Designing a minibinder against a sugar phosphate isomerase/epimerase

The target is a sugar phosphate isomerase/epimerase family protein from Bacillaceae, possibly just one domain of it: MKDKFAATLFTVREELKTDGIGPVFKELADMGYAGLQLSGLPVGYDQDEVAFHLQKNNVAAAGMHVPFDRLANELDLVRQEAKKYGTTDLFCPYLPESLRSEDGYREVKRVLNEVAHLAPDLRIGYHNHAFEFDTRIGGQDALAYLLEPSEENKIFAEIDVYWVAKGGQDPLTYIQPYKAGCQSFT

The starting binder has 65 residues: MDDLDDDEWLRALIDRMLATAKAYAANGKDFSVVVRLDGDGRDIWISVPAFPEGTDEDDLPDLPF

Backbone model:
Amino acid sequence: MKDKFAATLFTVREELKTDGIGPVFKELADMGYAGLQLSGLPVGYDQDEVAFHLQKNNVAAAGMHVPFDRLANELDLVRQEAKKYGTTDLFCPYLPESLRSEDGYREVKRVLNEVAHLAPDLRIGYHNHAFEFDTRIGGQDALAYLLEPSEENKIFAEIDVYWVAKGGQDPLTYIQPYKAGCQSFT
Amino acid sequence: MDDLDDDEWLRALIDRMLATAKAYAANGKDFSVVVRLDGDGRDIWISVPAFPEGTDEDDLPDLPF
């Protein structure tokens, strides 16, 4: 594979439970993936075991999905975990329904930028689903609000093409504002 | 040509990501491929999932990831 693609671990969540981290990471590495996005590790996973198998199989950690409450309330523990994996890319992948309002998205944006300020060694991002398109803030959908480029907004984008389409948007058109200057990928 | 090159580059990348995900989804499982786009100011990441043939989109799980 000439392209440097990563696979999400959520895809193999059942195999992680039945076969374990070692065999699954080896299989994904043998398929030619350059990295693994750490999303959907089984409950009670051992961080040192994850880190060991990333190194053993020579695959990079292609960012971590971290629940909003962990980013807001456990930043030091999350920083320690990210360091074990050799990644600085942390994405909030999901919001509880209680935060899916105009006030909720304003708070999410404020908190994620505060986290980015407190941990300037990290890149703090947001990974969308479809529900962000159900709320509008200042004439924008909530995803566009969260990701709007500015000097003050440090939130990085992870655009999920499937959920953008499920939310009623054309994925290619939707990505255009965020790809400015991009001519390569890692 | 320059305008077309920008749009064509992104389209070609997403098509390759989707083809990769679909190749694995043909084994009866969902699959998702991720890339990081390097830019002048702010990187972006793109996720492209594919689902097995015949998947009912209304039956897809509402997952936190």
């Amino acid at each position: 594979m000439k392209d440097k693609f990563a696979a999400t671990l959520f895809t193999v969540r059942e195999e992680l439970k039945t076969d374990g981290i070692g065999p699954v990471f080896k299989e994904l590495a043998d398929m030619g993936y350059a990295g693994l996005q750490l999303s959907g590790l089984p409950v009670g996973y051992d961080q040192d075991e994850v880190a060991f198998h990333l190194q053993k199989n020579n695959v990079a950690a292609a960012g971590m999905h971290v629940p909003f409450d962990r980013l807001a309330n456990e930043l030091d523990l999350v920083r320690q975990e990210a360091k074990k994996y050799g990644t600085t890319d942390l994405f909030c992948p999901y919001l509880p329904e209680s935060l899916r309002s105009e006030d909720g998205y304003r708070e999410v944006k404020r908190v994620l930028n505060e986290v980015a300020h407190l941990a300037p060694d990290l890149r703090i991002g947001y990974h969308n689903h479809a529900f962000e398109f159900d709320t509008r803030i200042g004439g924008q959908d909530a995803l566009a609000y969260l990701l709007e480029p500015s000097e003050e907004n440090k939130i990085f984008a992870e655009i999920d093409v499937y959920w953008v389409a499920k939310g009623g948007q054309d994925p290619l058109t939707y990505i255009q504002p965020y790809k400015a200057g991009c001519q390569s990928f890692t | 040509m320059d305008d077309l090159d920008d749009d064509e580059w992104l389209r070609a990348l997403i098509d390759r990501m989707l083809a990769t995900a679909k190749a694995y989804a043909a084994n009866g499982k969902d699959f998702s491929v991720v890339v990081r786009l390097d830019g002048d100011g702010r990187d972006i990441w793109i996720s492209v999932p594919a689902f097995p043939e015949g998947t009912d989109e209304d039956d897809l799980p509402d997952l936190p990831f």

The binder brings a helix, two strands and a long tail to the site. Its first strand pairs with the target backbone at Ala6 and Thr8, and its second runs along target residues 157 to 161. The helix covers the target's Phe5, Leu172 and Ile175, while the tail reaches the target's Phe10 and Tyr162. All structures and binding effects described here are computed predictions, not measurements.

Swapped residues always belong to the binder, and each round is compared with the best design so far.

Round one changes Arg36 to Glu, Arg42 to Gln and Leu63 to Met, and the variant performs about the same in silico. On the first strand, Glu36 turns a like-charge encounter with the target's Arg123 into a salt bridge. But Gln42 loses a loop hydrogen bond to the backbone of target Asn153, and the pose shifts, so gains and losses may cancel. Met63 rests on target Phe10, as leucine did. The starting design stays.

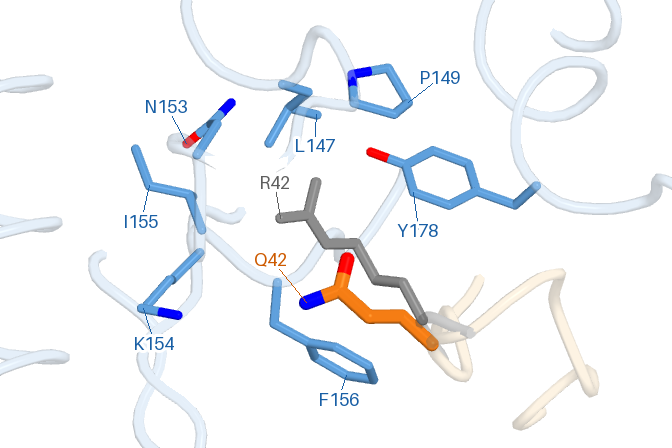
Arg42 to Gln near target Asn153, Phe156 and Tyr178, with the old side chain gray, the new one orange and target residues blue. Throughout, dashed lines are the polar contacts of just the one model drawn; the text goes by what most predictions agree on, which may be fewer bonds.

Round two tries Leu10 to Phe, Leu13 to Arg and Phe65 to Tyr. The set underperforms in silico and is dropped. With no reliable pose, any explanation is tentative. Helix residue Leu13 had sat against the target's Phe5 and Phe185, a greasy setting that may suit a charge poorly.

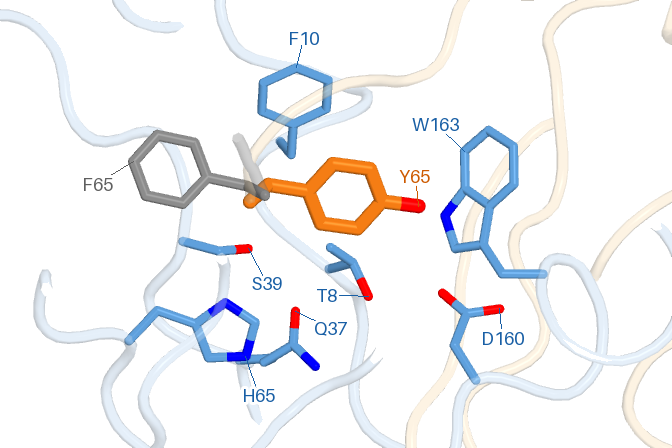
Phe65 to Tyr, with target Phe10, His65 and Trp163.

Next come Met17 to Leu, Arg36 to Asn and Phe51 to Ile, which leave predicted stability about level and are not kept. Asn36 removes the positive charge beside target Arg123. In the shifted pose, however, helix position 17 lets go of target Phe5, and tail position 51 leaves target Tyr162.

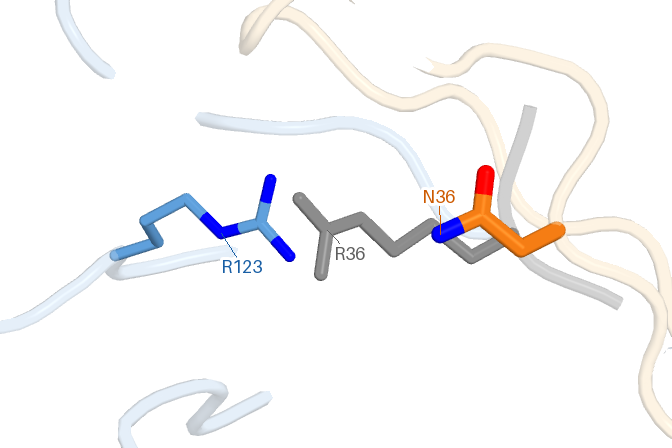
Arg36 to Asn, with target Arg123.

Round four combines Val33 to Tyr, Leu37 to Thr and Asp43 to Leu. It roughly ties in silico, though its pose is too uncertain to interpret. These strand positions had contacted the target's Phe5, Cys182 and Arg123, respectively. The starting design remains in place.

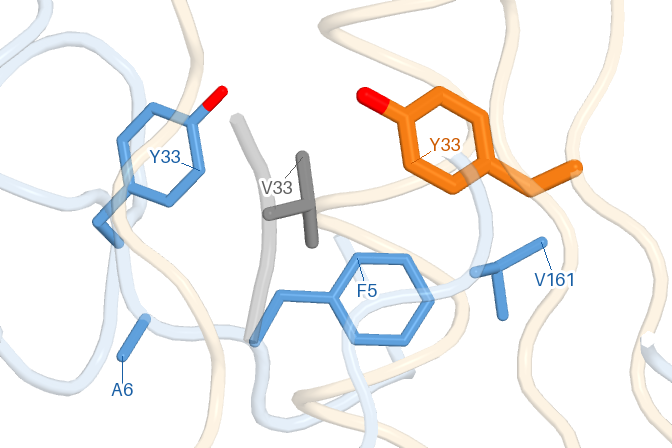
Val33 to Tyr, with the variant laid onto the earlier design's pose, near target Phe5, Ala6 and Tyr33.

The fifth round, Ile14 to Arg, Leu37 to Ile and Phe51 to Leu, is predicted to destabilize the complex and is discarded. Again no trustworthy pose emerges. One possible cause is the charge at helix position 14, where isoleucine had lain against the target's hydrophobic Leu172.

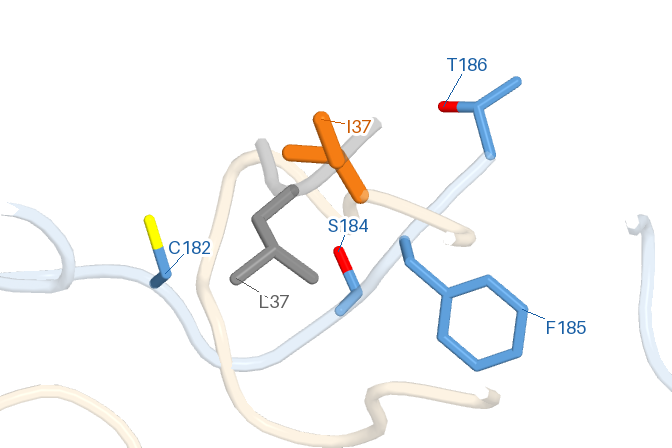
Leu37 to Ile, with the variant laid onto the earlier design's pose, near target Cys182 and Phe185.

With Val33 to Met, Ile44 to Pro and Leu60 to Phe, round six makes little difference in silico. The binder nevertheless moves: position 33 leaves target Phe5 to pair with target Val161. Pro44 gives up the target's Ala157 and Tyr178, and Phe60 finds no lasting partner. Proline fits strands poorly, which may explain the rearrangement. None of this is carried forward.

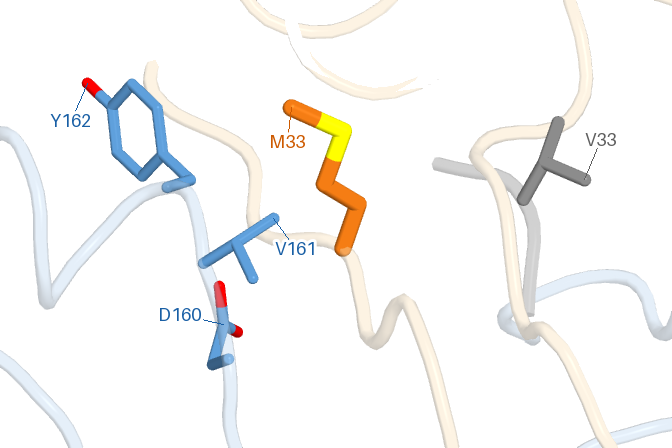
Val33 to Met, with the old binder laid onto the new pose, near target Asp160, Val161 and Tyr162.

Round seven swaps Trp45 to Tyr and Pro49 to Thr. The pair is predicted to stabilize the complex greatly and becomes the best design so far. In the second strand, Tyr45 keeps tryptophan's backbone pairing and its packing against the target's Ala62, Asp89, Phe91 and Glu158, and adds a hydrogen bond to Asp89. A ring with a polar tip seems well matched to this partly acidic pocket. Thr49 touches target Tyr162 as proline did, but is a more natural strand residue. Either swap could be responsible.

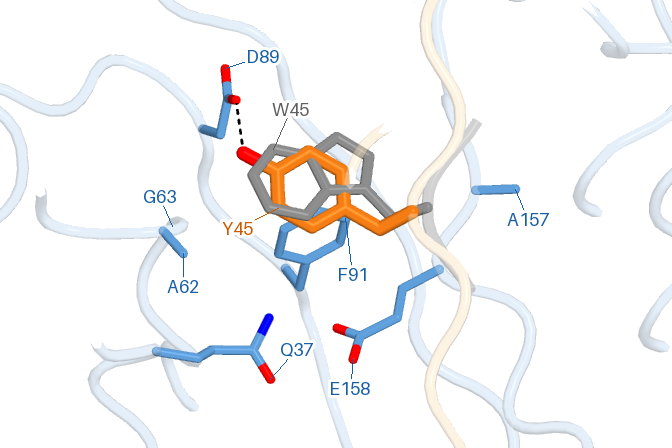
Trp45 to Tyr, with target Ala62, Asp89, Phe91 and Glu158.

Round eight brings Leu10 to Phe, Asp30 to Asn and Ser47 to Val, for no real change in predicted stability. Phe10 extends the helix's packing from target Ile175 to Leu172 and Tyr178. Meanwhile Asn30 forfeits a salt bridge with target Arg13, and Val47 keeps its strand pairing but loses serine's hydrogen bond to target Glu158. Extra packing may offset the lost polar bonds. The round-seven design stands.

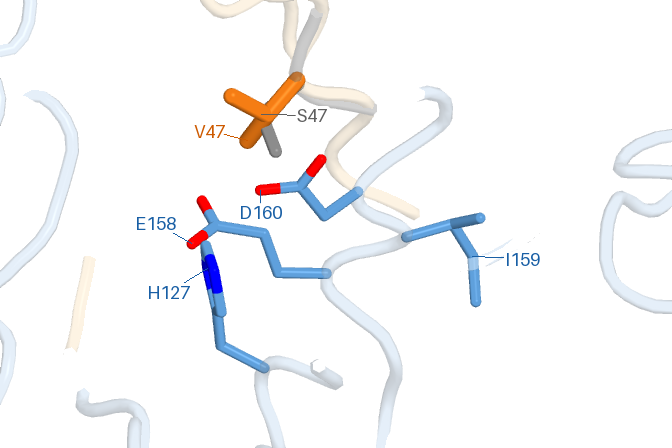
Ser47 to Val, with target Glu158, Ile159 and Asp160.

In round nine, Val33 to Leu and Arg36 to Tyr together outperform the best design so far in silico, and both are kept. Valine had been only grazing target Phe5, and the longer leucine settles against it. Tyr36 hydrogen-bonds to target Arg123 in place of a like charge. The pose also shifts, drawing the helix off target Phe5 and toward Pro171 and Leu172, so the benefit need not be local.

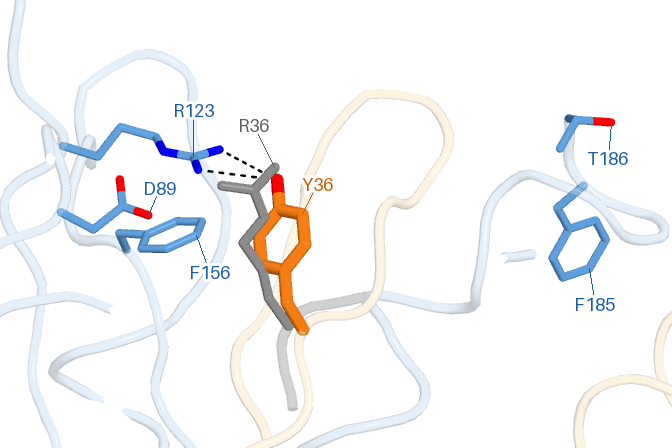
Arg36 to Tyr, with target Arg123, Phe156 and Phe185.

Round ten tests Asp5 to Tyr, Val35 to Glu and Asp43 to Trp. This variant underperforms in silico and is set aside. Tyr5, near the binder's start, gains contact with target Lys179. But Glu35 puts a charge against target Phe5, and Trp43 touches target Arg123 without aspartate's salt bridge. Both are plausible costs.

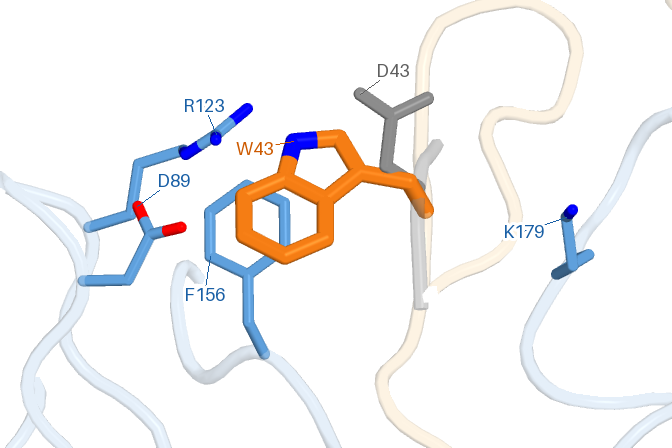
Asp43 to Trp, with target Asp89, Arg123 and Phe156.

Asp30 to Glu, Glu57 to Pro and Pro64 to Asp make up round eleven. They are predicted to stabilize the complex and are carried forward. All lie in loops. The longer Glu30 regains a salt bridge to target Arg13 that aspartate no longer made. Pro57 trades polar bonds with target Tyr162 and Lys166 for a seat against His129 and Trp163, while Asp64 loses proline's contacts. Binder residues 49 to 51 also gain contacts with target Asp160 and Tyr162, so the credit is hard to divide.

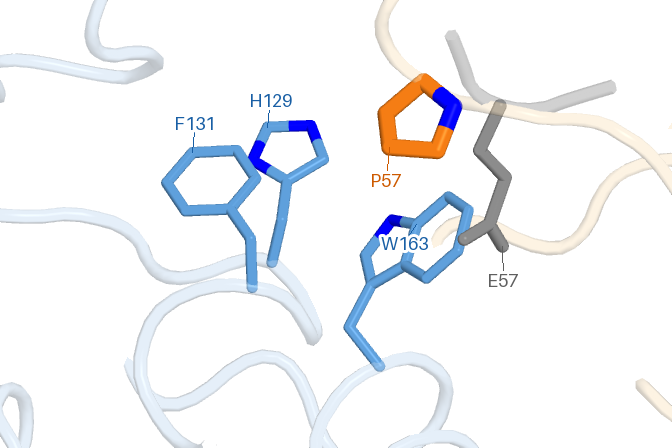
Glu57 to Pro, with the old binder laid onto the new pose, near target His129, Phe131 and Trp163.

Round twelve returns Tyr36 to Arg and changes Leu60 to Phe. In silico the result is a draw, and neither is adopted. The like charge beside target Arg123 reappears, while the tail's Phe60 lies on target Phe10 as leucine did. Unless the swaps compensate for each other, Tyr36 matters less than its hydrogen bond suggests.

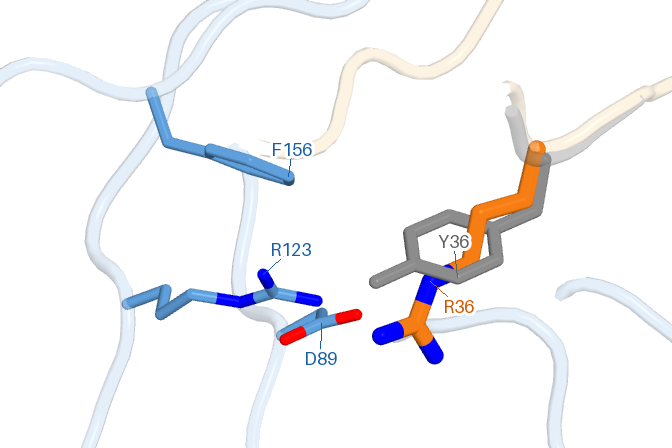
Tyr36 to Arg, with target Asp89, Arg123 and Phe156.

Round thirteen changes Thr49 to Val and Ala50 to Leu, at the end of the second strand. A large destabilization is predicted, and the pair is rejected. Valine is about threonine's size but lacks its hydroxyl, and position 49 loses both side-chain and backbone hydrogen bonds to target Asp160. Leu50 still touches target Tyr162, but binder residue 51 loses its backbone bond there. The polar links look important, although leucine's bulk could also be to blame.

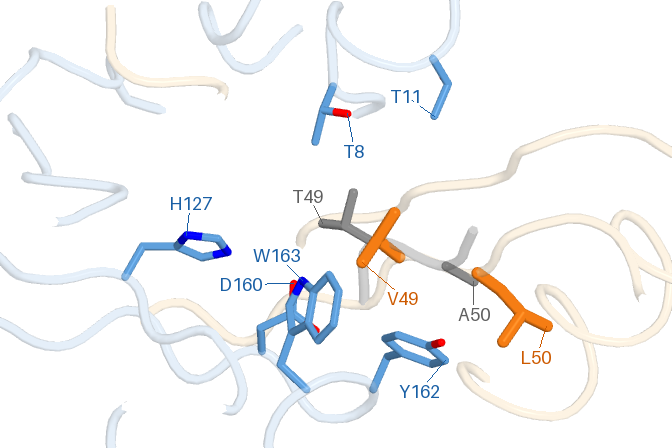
Thr49 to Val and Ala50 to Leu, with target Asp160, Tyr162 and Trp163.

Round fourteen swaps Asp6 to Thr, Asp40 to Thr and Asp43 to Met, and underperforms by a wide margin in silico. Positions 6 and 40 have little target contact before or after. Met43 loses the salt bridge to target Arg123, and the pose shifts, pulling the binder's Ile14 off target Pro171, Leu172 and Ile175. The salt bridge is a likely factor, though round four removed Asp43 with no clear penalty. The round-eleven design stays.

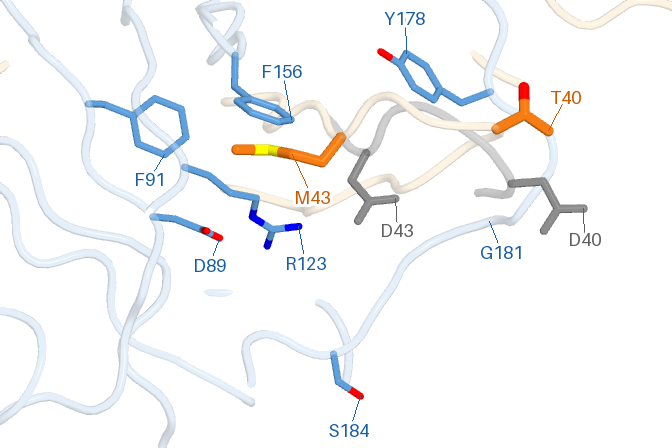
Asp43 to Met and Asp40 to Thr, with target Arg123, Phe156 and Tyr178.

Round fifteen makes Asp38 to Glu, Ile44 to His and Phe51 to Leu. The variant outperforms the best design so far in silico and replaces it. Position 38, previously unengaged, now pairs backbone to backbone with target Ala180 and Gly181, which plausibly secures the first strand's end. His44 retains target Ala157 and Tyr178 but loses Ile159 and Ile175. Leu51 keeps only target Trp163. That swap also appeared in round five, so its own effect is unclear.

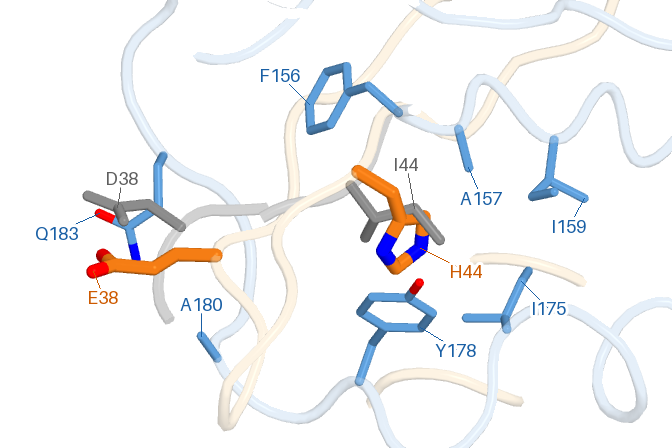
Ile44 to His and Asp38 to Glu, with target Ala157, Tyr178, Ala180 and Gln183.

This design is the best overall. It carries the swaps from rounds seven, nine, eleven and fifteen, has a confidently modelled interface, and far outperforms the start in silico: MDDLDDDEWLRALIDRMLATAKAYAANGKEFSLVVYLEGDGRDHYISVTALPEGTDPDDLPDLDF

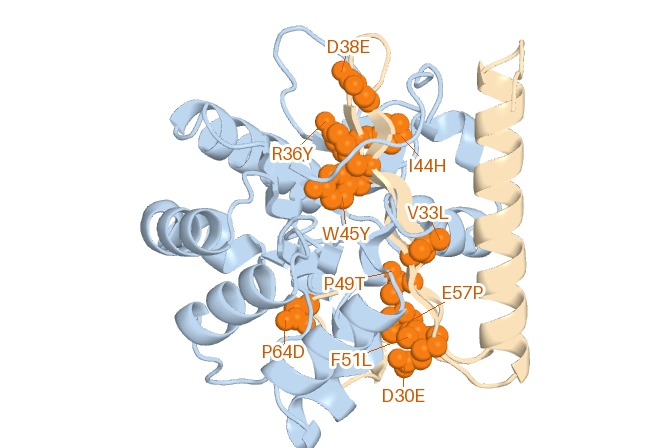
The final complex, with the target pale blue, the binder pale orange and side chains that differ from the start as orange spheres.

The predictions favor a binder that pairs its strands with the target's backbone and supplies polar partners at specific spots: Tyr45 for target Asp89, Thr49 for target Asp160, and acids at binder positions 43 and 30 for target Arg123 and Arg13. They favor hydrophobic side chains at binder positions 10 and 14, against target Leu172 and Ile175, and at 33 and 35, against target Phe5. Binder positions 36 and 60 appear more forgiving.

The changes to avoid, on these predictions, are charges at binder positions 13, 14 or 35, tryptophan or methionine in place of Asp43, and a valine and leucine pair at 49 and 50. Since every swap came with others, each of these preferences remains an inference.